A protein surface that sets a cluster of lysines and arginine beside short helices and polar loops poses a double problem: a binder must reckon with long, flexible, charged side chains while repaying the cost of stripping water from polar groups. The target here was a ribosome-associated protein from Allisonella, possibly a single domain of it, and the binder was an antibody Fv. All structures and binding effects were predicted by computation, and none was measured.

Target: MKQWTIRGEYIQLDQLLKKYDVISSGGQIGSYLAENEVTLNGTPVHEKRKKIRPGDTLRLSGEDIQILGED

Starting Fv: VH: QVKLQQSGAEFVKAGASVKLSCKTSGYNVLDLFVHWVKQSPGQGLEWIGEIDMENGKTNYNQKFKGKATLTVDKSSSTAYMHLNSLTSEDSAVYYCTSLDEGTPSWGQGTTVTVSS VL: DIELTQSPLSLPVSLGDQASISCTSSQSLLEDDDGSDLHWYLQKPGQSPKLLIYTVSYRASGVPDRFSGSGSGTDFTLKISRVEAADLGIYFCSQDLNYTVTFGGGTKLEIK

Backbone model:
Amino acid sequence: MKQWTIRGEYIQLDQLLKKYDVISSGGQIGSYLAENEVTLNGTPVHEKRKKIRPGDTLRLSGEDIQILGED
Amino acid sequence: QVKLQQSGAEFVKAGASVKLSCKTSGYNVLDLFVHWVKQSPGQGLEWIGEIDMENGKTNYNQKFKGKATLTVDKSSSTAYMHLNSLTSEDSAVYYCTSLDEGTPSWGQGTTVTVSS
Amino acid sequence: DIELTQSPLSLPVSLGDQASISCTSSQSLLEDDDGSDLHWYLQKPGQSPKLLIYTVSYRASGVPDRFSGSGSGTDFTLKISRVEAADLGIYFCSQDLNYTVTFGGGTKLEIK
């Protein structure tokens, strides 16, 4: 399972996908969510600024990603 | 689907204040950012600001700092906008909306009429 | 602050005409690619605004394909290939770069 790290209590979905080069800019989040299945802990996500927290499992187009906090 | 229900029309004197409400309902409404938008007669739309429904963090259009104050009551899932020191220029329809959704929901609007 | 300038302010048409509405940004909405946070809304008389086009060219759910959006950088266009009575109202562009939202001044689509 791929692992991504975040600083602080949470990161917004658009910022996370930009951080890991899934999208090149925040403006692409709308088209990404329209064209790709995204779930957070098994629940579909439609919110561009969905809060993603350490311990969450994010699924992007069939790939599971474990979200970890930085110490 | 998120729904936004706004409070009723306000008829107030210049110099007074009003507090408008926006009740949110639906799945995961505390993850929302609620935006407020002003529509003056014969004018376009002006963004006032936004509030995070979970933690009350705000982001304002600089033009509306000092005029508008956004708050949230987390327990009732209700966002509020307080407008102070009203003038005739504040007479408008005010909307709340979830602009960040894939399909944004808009409240029905609250008309504020300021009399001299 | 980013300003959005729409033209025309009023667009009289006959039903069945093609309509074209322009939105020009005072600053580029591009960051490092072709993505732009430029959206289009329609407000019909007595109603709240409703999203038509998001991210320049993507139609919102239920929006007919006679609506199309295009553009990049500073210049954006909304086209309606065959205007119907249901399309009449005020069109607004909007942007939300850096989470600061602005709207264009509006274009009223109305019958000649």

Numbering runs sequentially along each chain. Antibody residues are marked VH or VL, and unmarked residues belong to the target. Each mutant was compared with the baseline, the best design up to that point.

At the outset, VH E50 and VH D100 formed salt bridges with R49, VH D31 with K50, VH D52 with K51, and VH E54 with K51 and R53. The light chain lay against the loop and helix from S24 to E35.

The first mutant combined VH Y27H and VH H35V, at residues that grazed T43 and R49, respectively. Its predicted affinity was essentially unchanged. Neither replacement kept a steady contact, and VH D100 lost its hold on K48 and R49. A new salt bridge from VL D37 to K48 may have compensated.

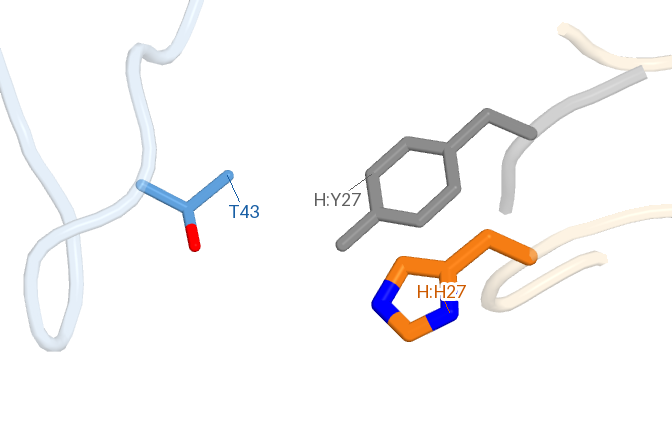
VH Y27H near T43, with the old side chain gray, the new one orange and the target blue. Here and below, any dashes link polar atoms that lie close in one sampled model; some don't hold up in repeat predictions, and the text doesn't count them.

VH D31Y replaced the salt-bridge partner of K50, while VL E31Y replaced a residue that brushed S25. Predicted affinity fell steeply. No reliable pose emerged, so contacts could not explain the result, although trading two carboxylates for bulky rings plausibly suited this basic site poorly.

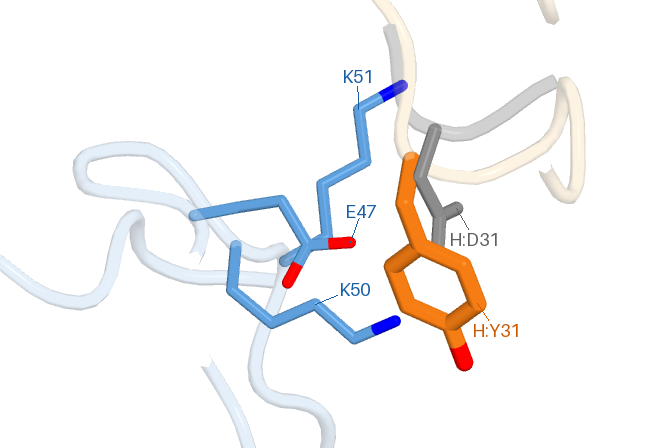
VH D31Y, overlaid on the baseline pose, with E47, K50 and K51.

VL S36T and VL T55G altered residues in light contact with G27, the latter also with G30 and S31. The pair was predicted to be harmless. VL T36 still grazed G27 and VL G55 lost touch, suggesting that the original threonine contributed little.

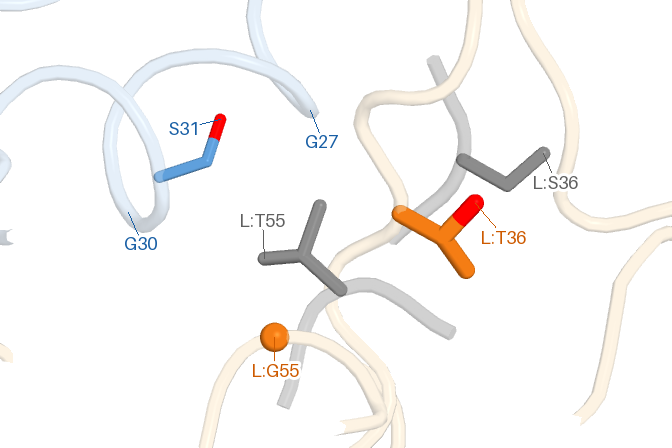
VL S36T and VL T55G beside G27, G30 and S31.

VH F33, which packed against R49, was changed by VH F33H, together with VL T55A beside the helix. The mutant ranked level with the baseline. Histidine still packed on R49, probably because another flat ring could lie against the arginine, and alanine just reached S31.

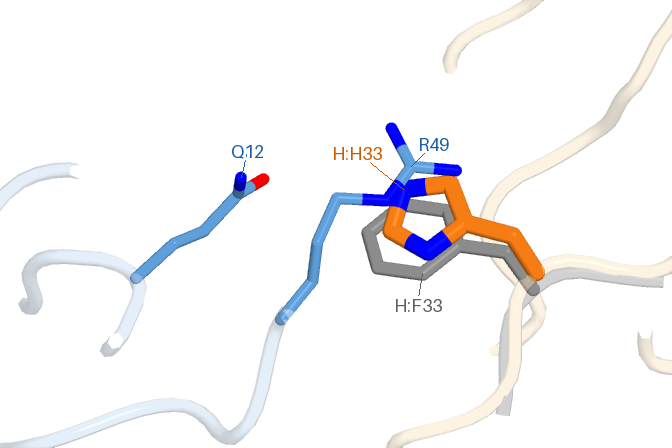
VH F33H with Q12 and R49.

VL T55R lengthened that same lightly engaged side chain, and VL Y58W replaced a tyrosine that packed on S31 and E35 and hydrogen-bonded to E35. The predicted effect was negative. Arginine bonded to the G30 backbone and tryptophan packed on A34, but the pose shifted and VH D100 lost its backbone bond to K48. The added bulk may have displaced the Fv.

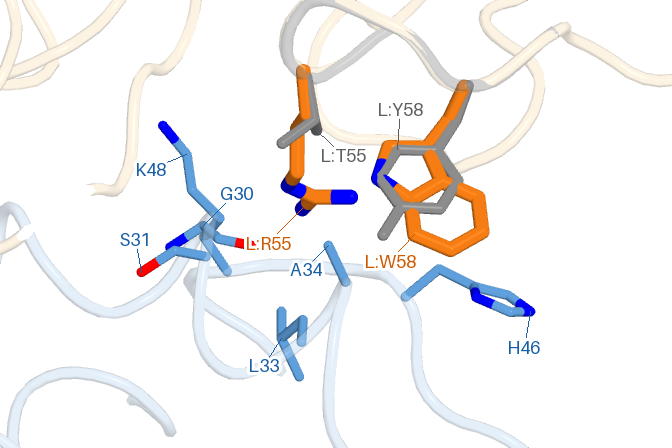
VL T55R and VL Y58W, with the old binder overlaid on the new pose, near G30, S31, L33 and A34.

VH N55D changed a residue skimming Y10 and K51, and VL D33Y changed one that packed on S24 and hydrogen-bonded to S25 and Q28. This mutant ranked lower. VH D55 still grazed Y10, but the tyrosine found no steady partner, so the lost hydrogen bonds were a likely cost.

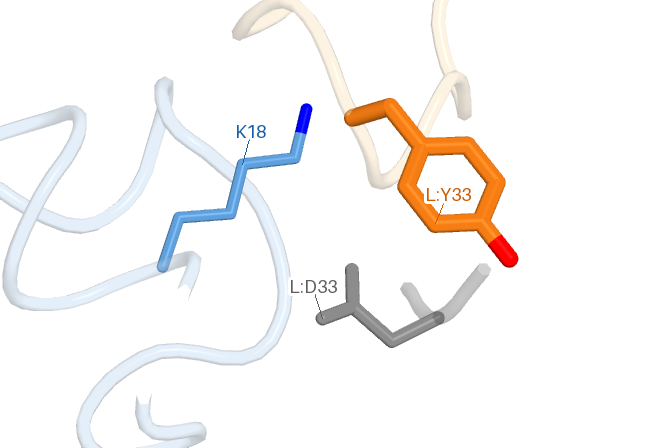
VL D33Y and K18, with the old binder overlaid on the new pose.

VH E101S removed a negative charge close to E47. It came with VL Y99K, at a tyrosine that packed on R49 and hydrogen-bonded to Q12, D14 and Q15. By the model, the mutant was less likely to bind. Serine brushed H46 through K48, and lysine held no steady contact. Losing the tyrosine's network probably outweighed any relief from repulsion.

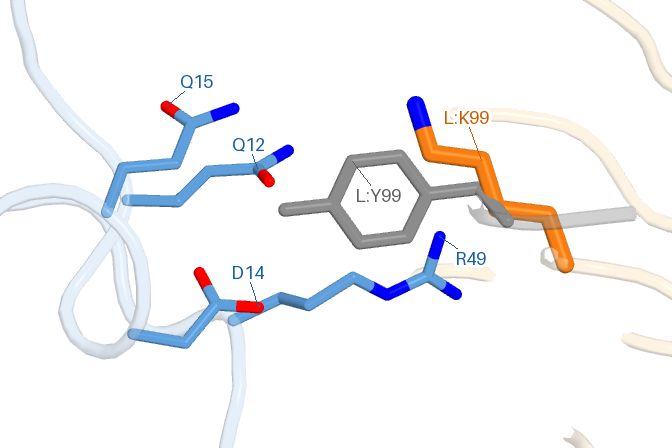
VL Y99K with Q12, D14, Q15 and R49.

VH E101T addressed the same like-charge pair, alongside VH G102V at a glycine that scarcely reached H46. Predicted affinity rose, and both swaps entered the baseline. Threonine lay lightly against H46 through K48, while valine packed on L33 and made a backbone-to-backbone hydrogen bond with H46. Reduced repulsion and new hydrophobic packing could both have helped.

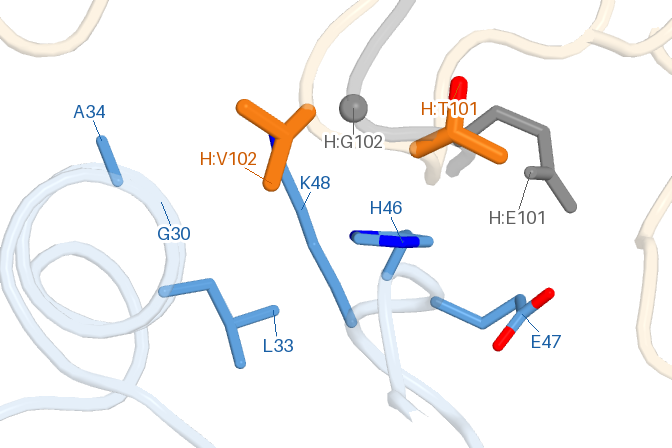
VH G102V and VH E101T with L33, H46, E47 and K48.

In this baseline, VH D31 bridged to K50 but also pressed against acidic E47, and VL D37 packed on G27. The swaps VH D31Q and VL D37E left the ranking about where it was. Glutamine packed on K50 and K51 and bonded to the K51 backbone, perhaps offsetting the missing salt bridge. Glutamate kept the G27 contact.

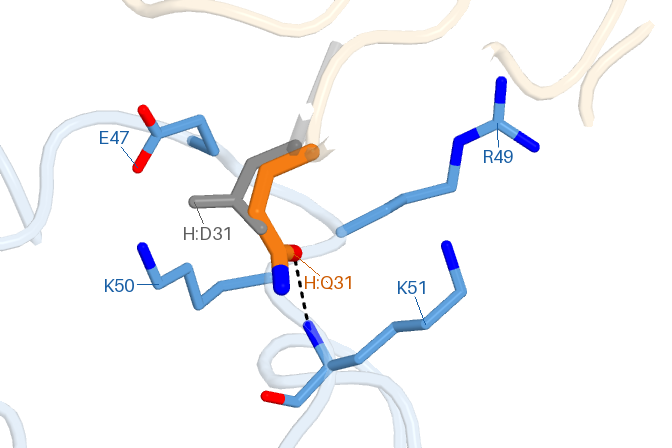
VH D31Q with E47, R49, K50 and K51.

VL D33, now only brushing S25 and G26, underwent VL D33Y, while VL Y99E replaced the ring that lay on R49 and bonded to Q12 and D14. Together they were predicted to be harmful. The new tyrosine made a backbone hydrogen bond with K18, and glutamate formed a salt bridge with R49. That extra ion pair apparently could not replace the packing and hydrogen bonds surrendered.

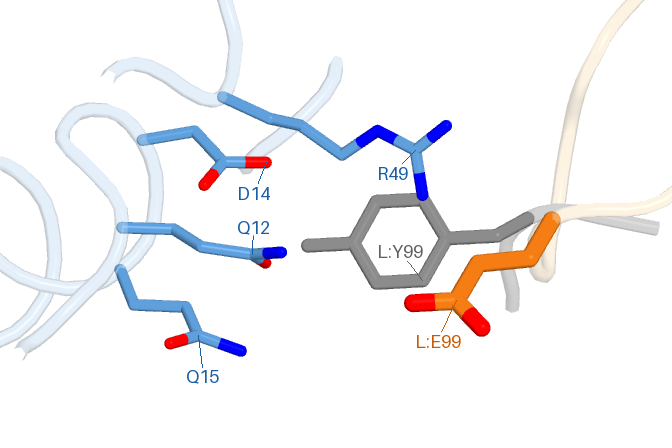
VL Y99E with Q12, D14, Q15 and R49.

VH Y27V shortened a residue now packed on T43, and VH T101S trimmed one that skimmed H46 through K48. Predicted affinity fell. Valine barely reached T43, serine no longer touched K48, and VH E54 lost its packing on K51. Thinner packing may have been responsible, though neither swap was isolated.

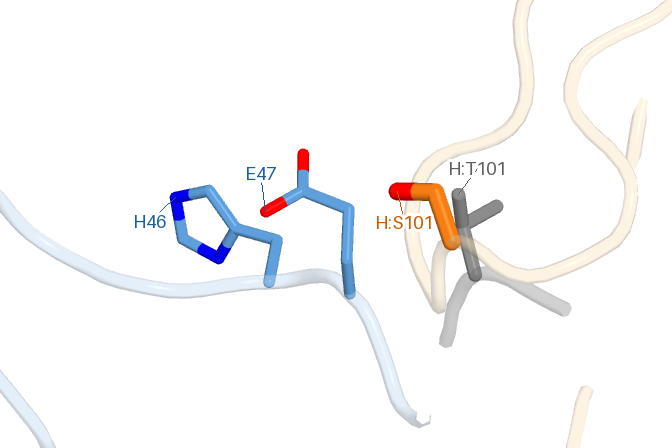
VH T101S beside H46 and E47.

VH D31N neutralized the partner of K50, and VL Y99F deleted the hydroxyl from the residue bonded to Q12 and D14. The mutant ranked below the baseline. Packing on K50 and R49 survived, but the salt bridge and those hydrogen bonds did not. Since glutamine had been tolerated at VH 31, the hydroxyl was a plausible culprit, although the shorter asparagine also missed glutamine's bond to K51.

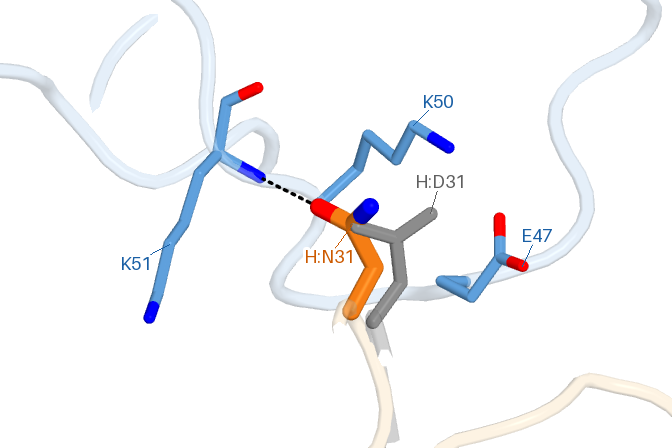
VH D31N with E47, K50 and K51.

VL Y54F altered a framework residue packed on G30 and A34, and VL T55R again replaced the threonine grazing G27, G30 and S31. The predicted effect was positive, and this mutant became the baseline. Phenylalanine packed on S31, while arginine lay along G27 and Q28 and bonded to the G27 backbone. VL E31 gained bonds to S25 and G27, though VL Y58 let go of E35. Arginine's reach seemed useful here, so its earlier result may have reflected the accompanying tryptophan or the different baseline.

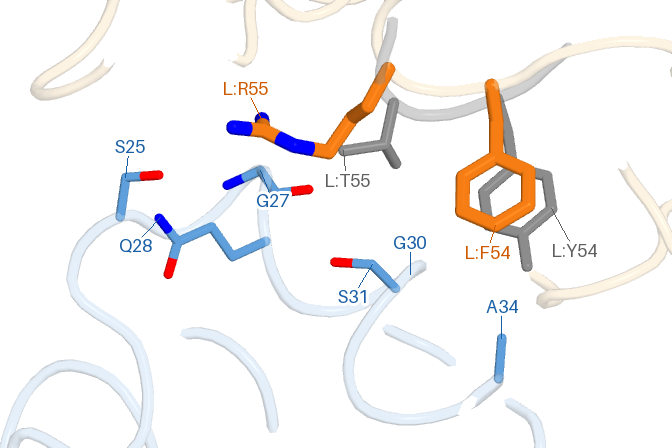
VL T55R and VL Y54F with G27, Q28, G30, S31 and A34.

VH N55R introduced a positive charge where asparagine had brushed Y10 and K51, and VL E31D shortened the residue newly bonded to S25 and G27. The mutant ranked far lower. Arginine formed a salt bridge with E9 and packed on Y10, but sat close to K51 and R53, where repulsion was likely. Aspartate held S25 but lost G27.

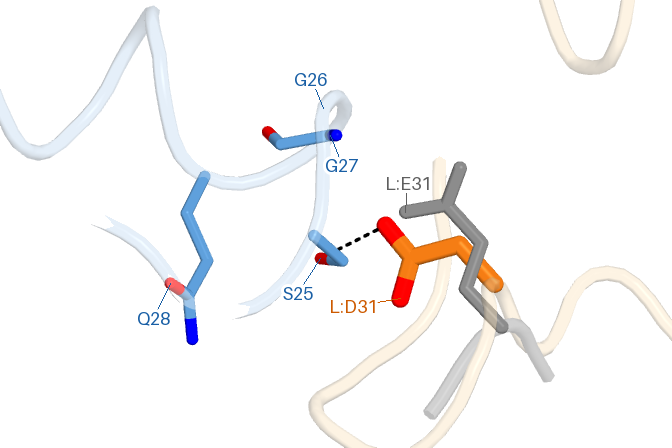
VL E31D beside S25, G26, G27 and Q28.

VL D34N and VL S36N changed two loop residues with no steady target contact. By the model, binding became more likely, and both were carried forward. VL N34 only grazed S25 and G27, and VL N36 remained out of contact. The benefit was probably indirect, through a rearranged loop: VL D33 gained a salt bridge with K18 and packing on S25, while VL E31 gave up its bonds.

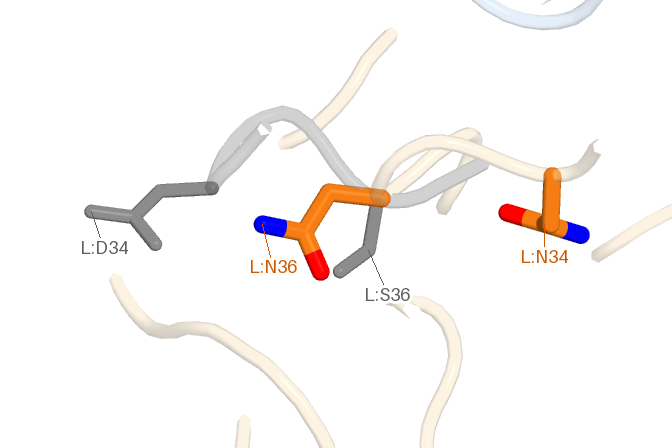
VL D34N and VL S36N, with the old binder overlaid on the new pose and no target residue near enough to draw.

VH D31A and VH F33Q replaced the K50 salt-bridge partner and the ring on R49. The predicted effect was strongly negative. The model gave no dependable pose to interpret, but stripping support from adjacent basic residues may have undermined the central attachment.

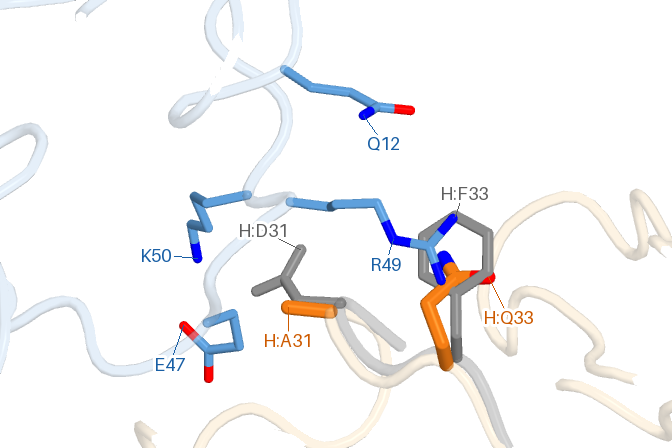
VH D31A and VH F33Q, overlaid on the baseline pose, with Q12, E47, R49 and K50.

VL G35D added a side chain where glycine had brushed S25, and VL N98D changed a residue with no steady contact. Predicted affinity held about steady, so the baseline stayed. VL D35 bonded to S25 and Q28, and VL D98 remained unengaged. VL D33 lost a backbone bond to G26, perhaps cancelling the gain.

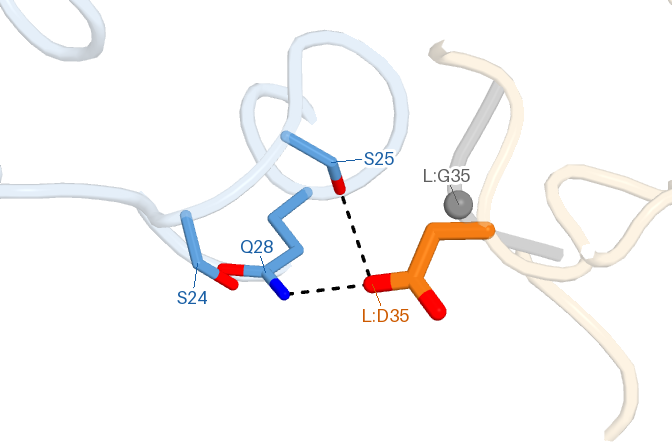
VL G35D with S24, S25 and Q28.

The best design carried VH E101T and G102V with VL D34N, S36N, Y54F and T55R. It ranked far above the starting Fv, and its interface was predicted with confidence.

Final Fv: VH: QVKLQQSGAEFVKAGASVKLSCKTSGYNVLDLFVHWVKQSPGQGLEWIGEIDMENGKTNYNQKFKGKATLTVDKSSSTAYMHLNSLTSEDSAVYYCTSLDTVTPSWGQGTTVTVSS VL: DIELTQSPLSLPVSLGDQASISCTSSQSLLEDDNGNDLHWYLQKPGQSPKLLIFRVSYRASGVPDRFSGSGSGTDFTLKISRVEAADLGIYFCSQDLNYTVTFGGGTKLEIK

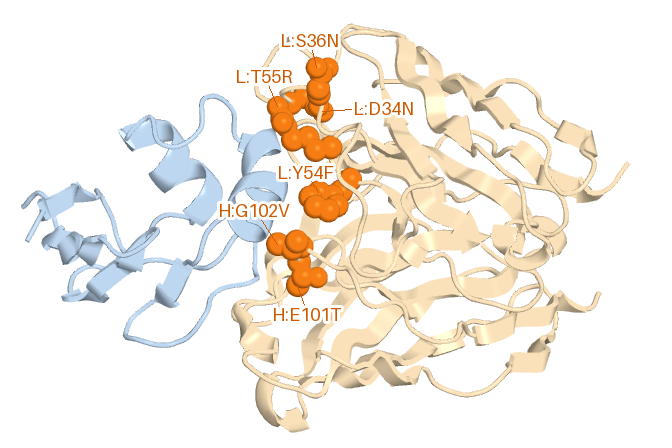
The final complex, with the target pale blue, the Fv pale orange and the changed side chains as orange spheres.

Because swaps came in pairs, preferences at single positions remained inferences. The predictions favored designs with carboxylates at VH 50, 52, 54 and 100 facing R49, K51 and R53, and aspartate or glutamine at VH 31 beside K50. Around R49 they favored a flat ring at VH 33 and tyrosine at VL 99, which also bonded to Q12 and D14. Neutral threonine at VH 101 suited the neighborhood of E47, with valine at VH 102 against L33. In the light chain, the favored arrangement placed VL D33 by K18 and the G26–G27 backbone, supported by asparagines at VL 34 and 36, with VL F54, R55 and Y58 along the helix.

The predictions argued against mutants that put positive charge near K51 and R53, replaced VL Y99, or placed tyrosine at VL 33 or tryptophan at VL 58. The least favored also included those that removed the polar grip at VH 31 together with the VH 33 ring or the VL 31 carboxylate.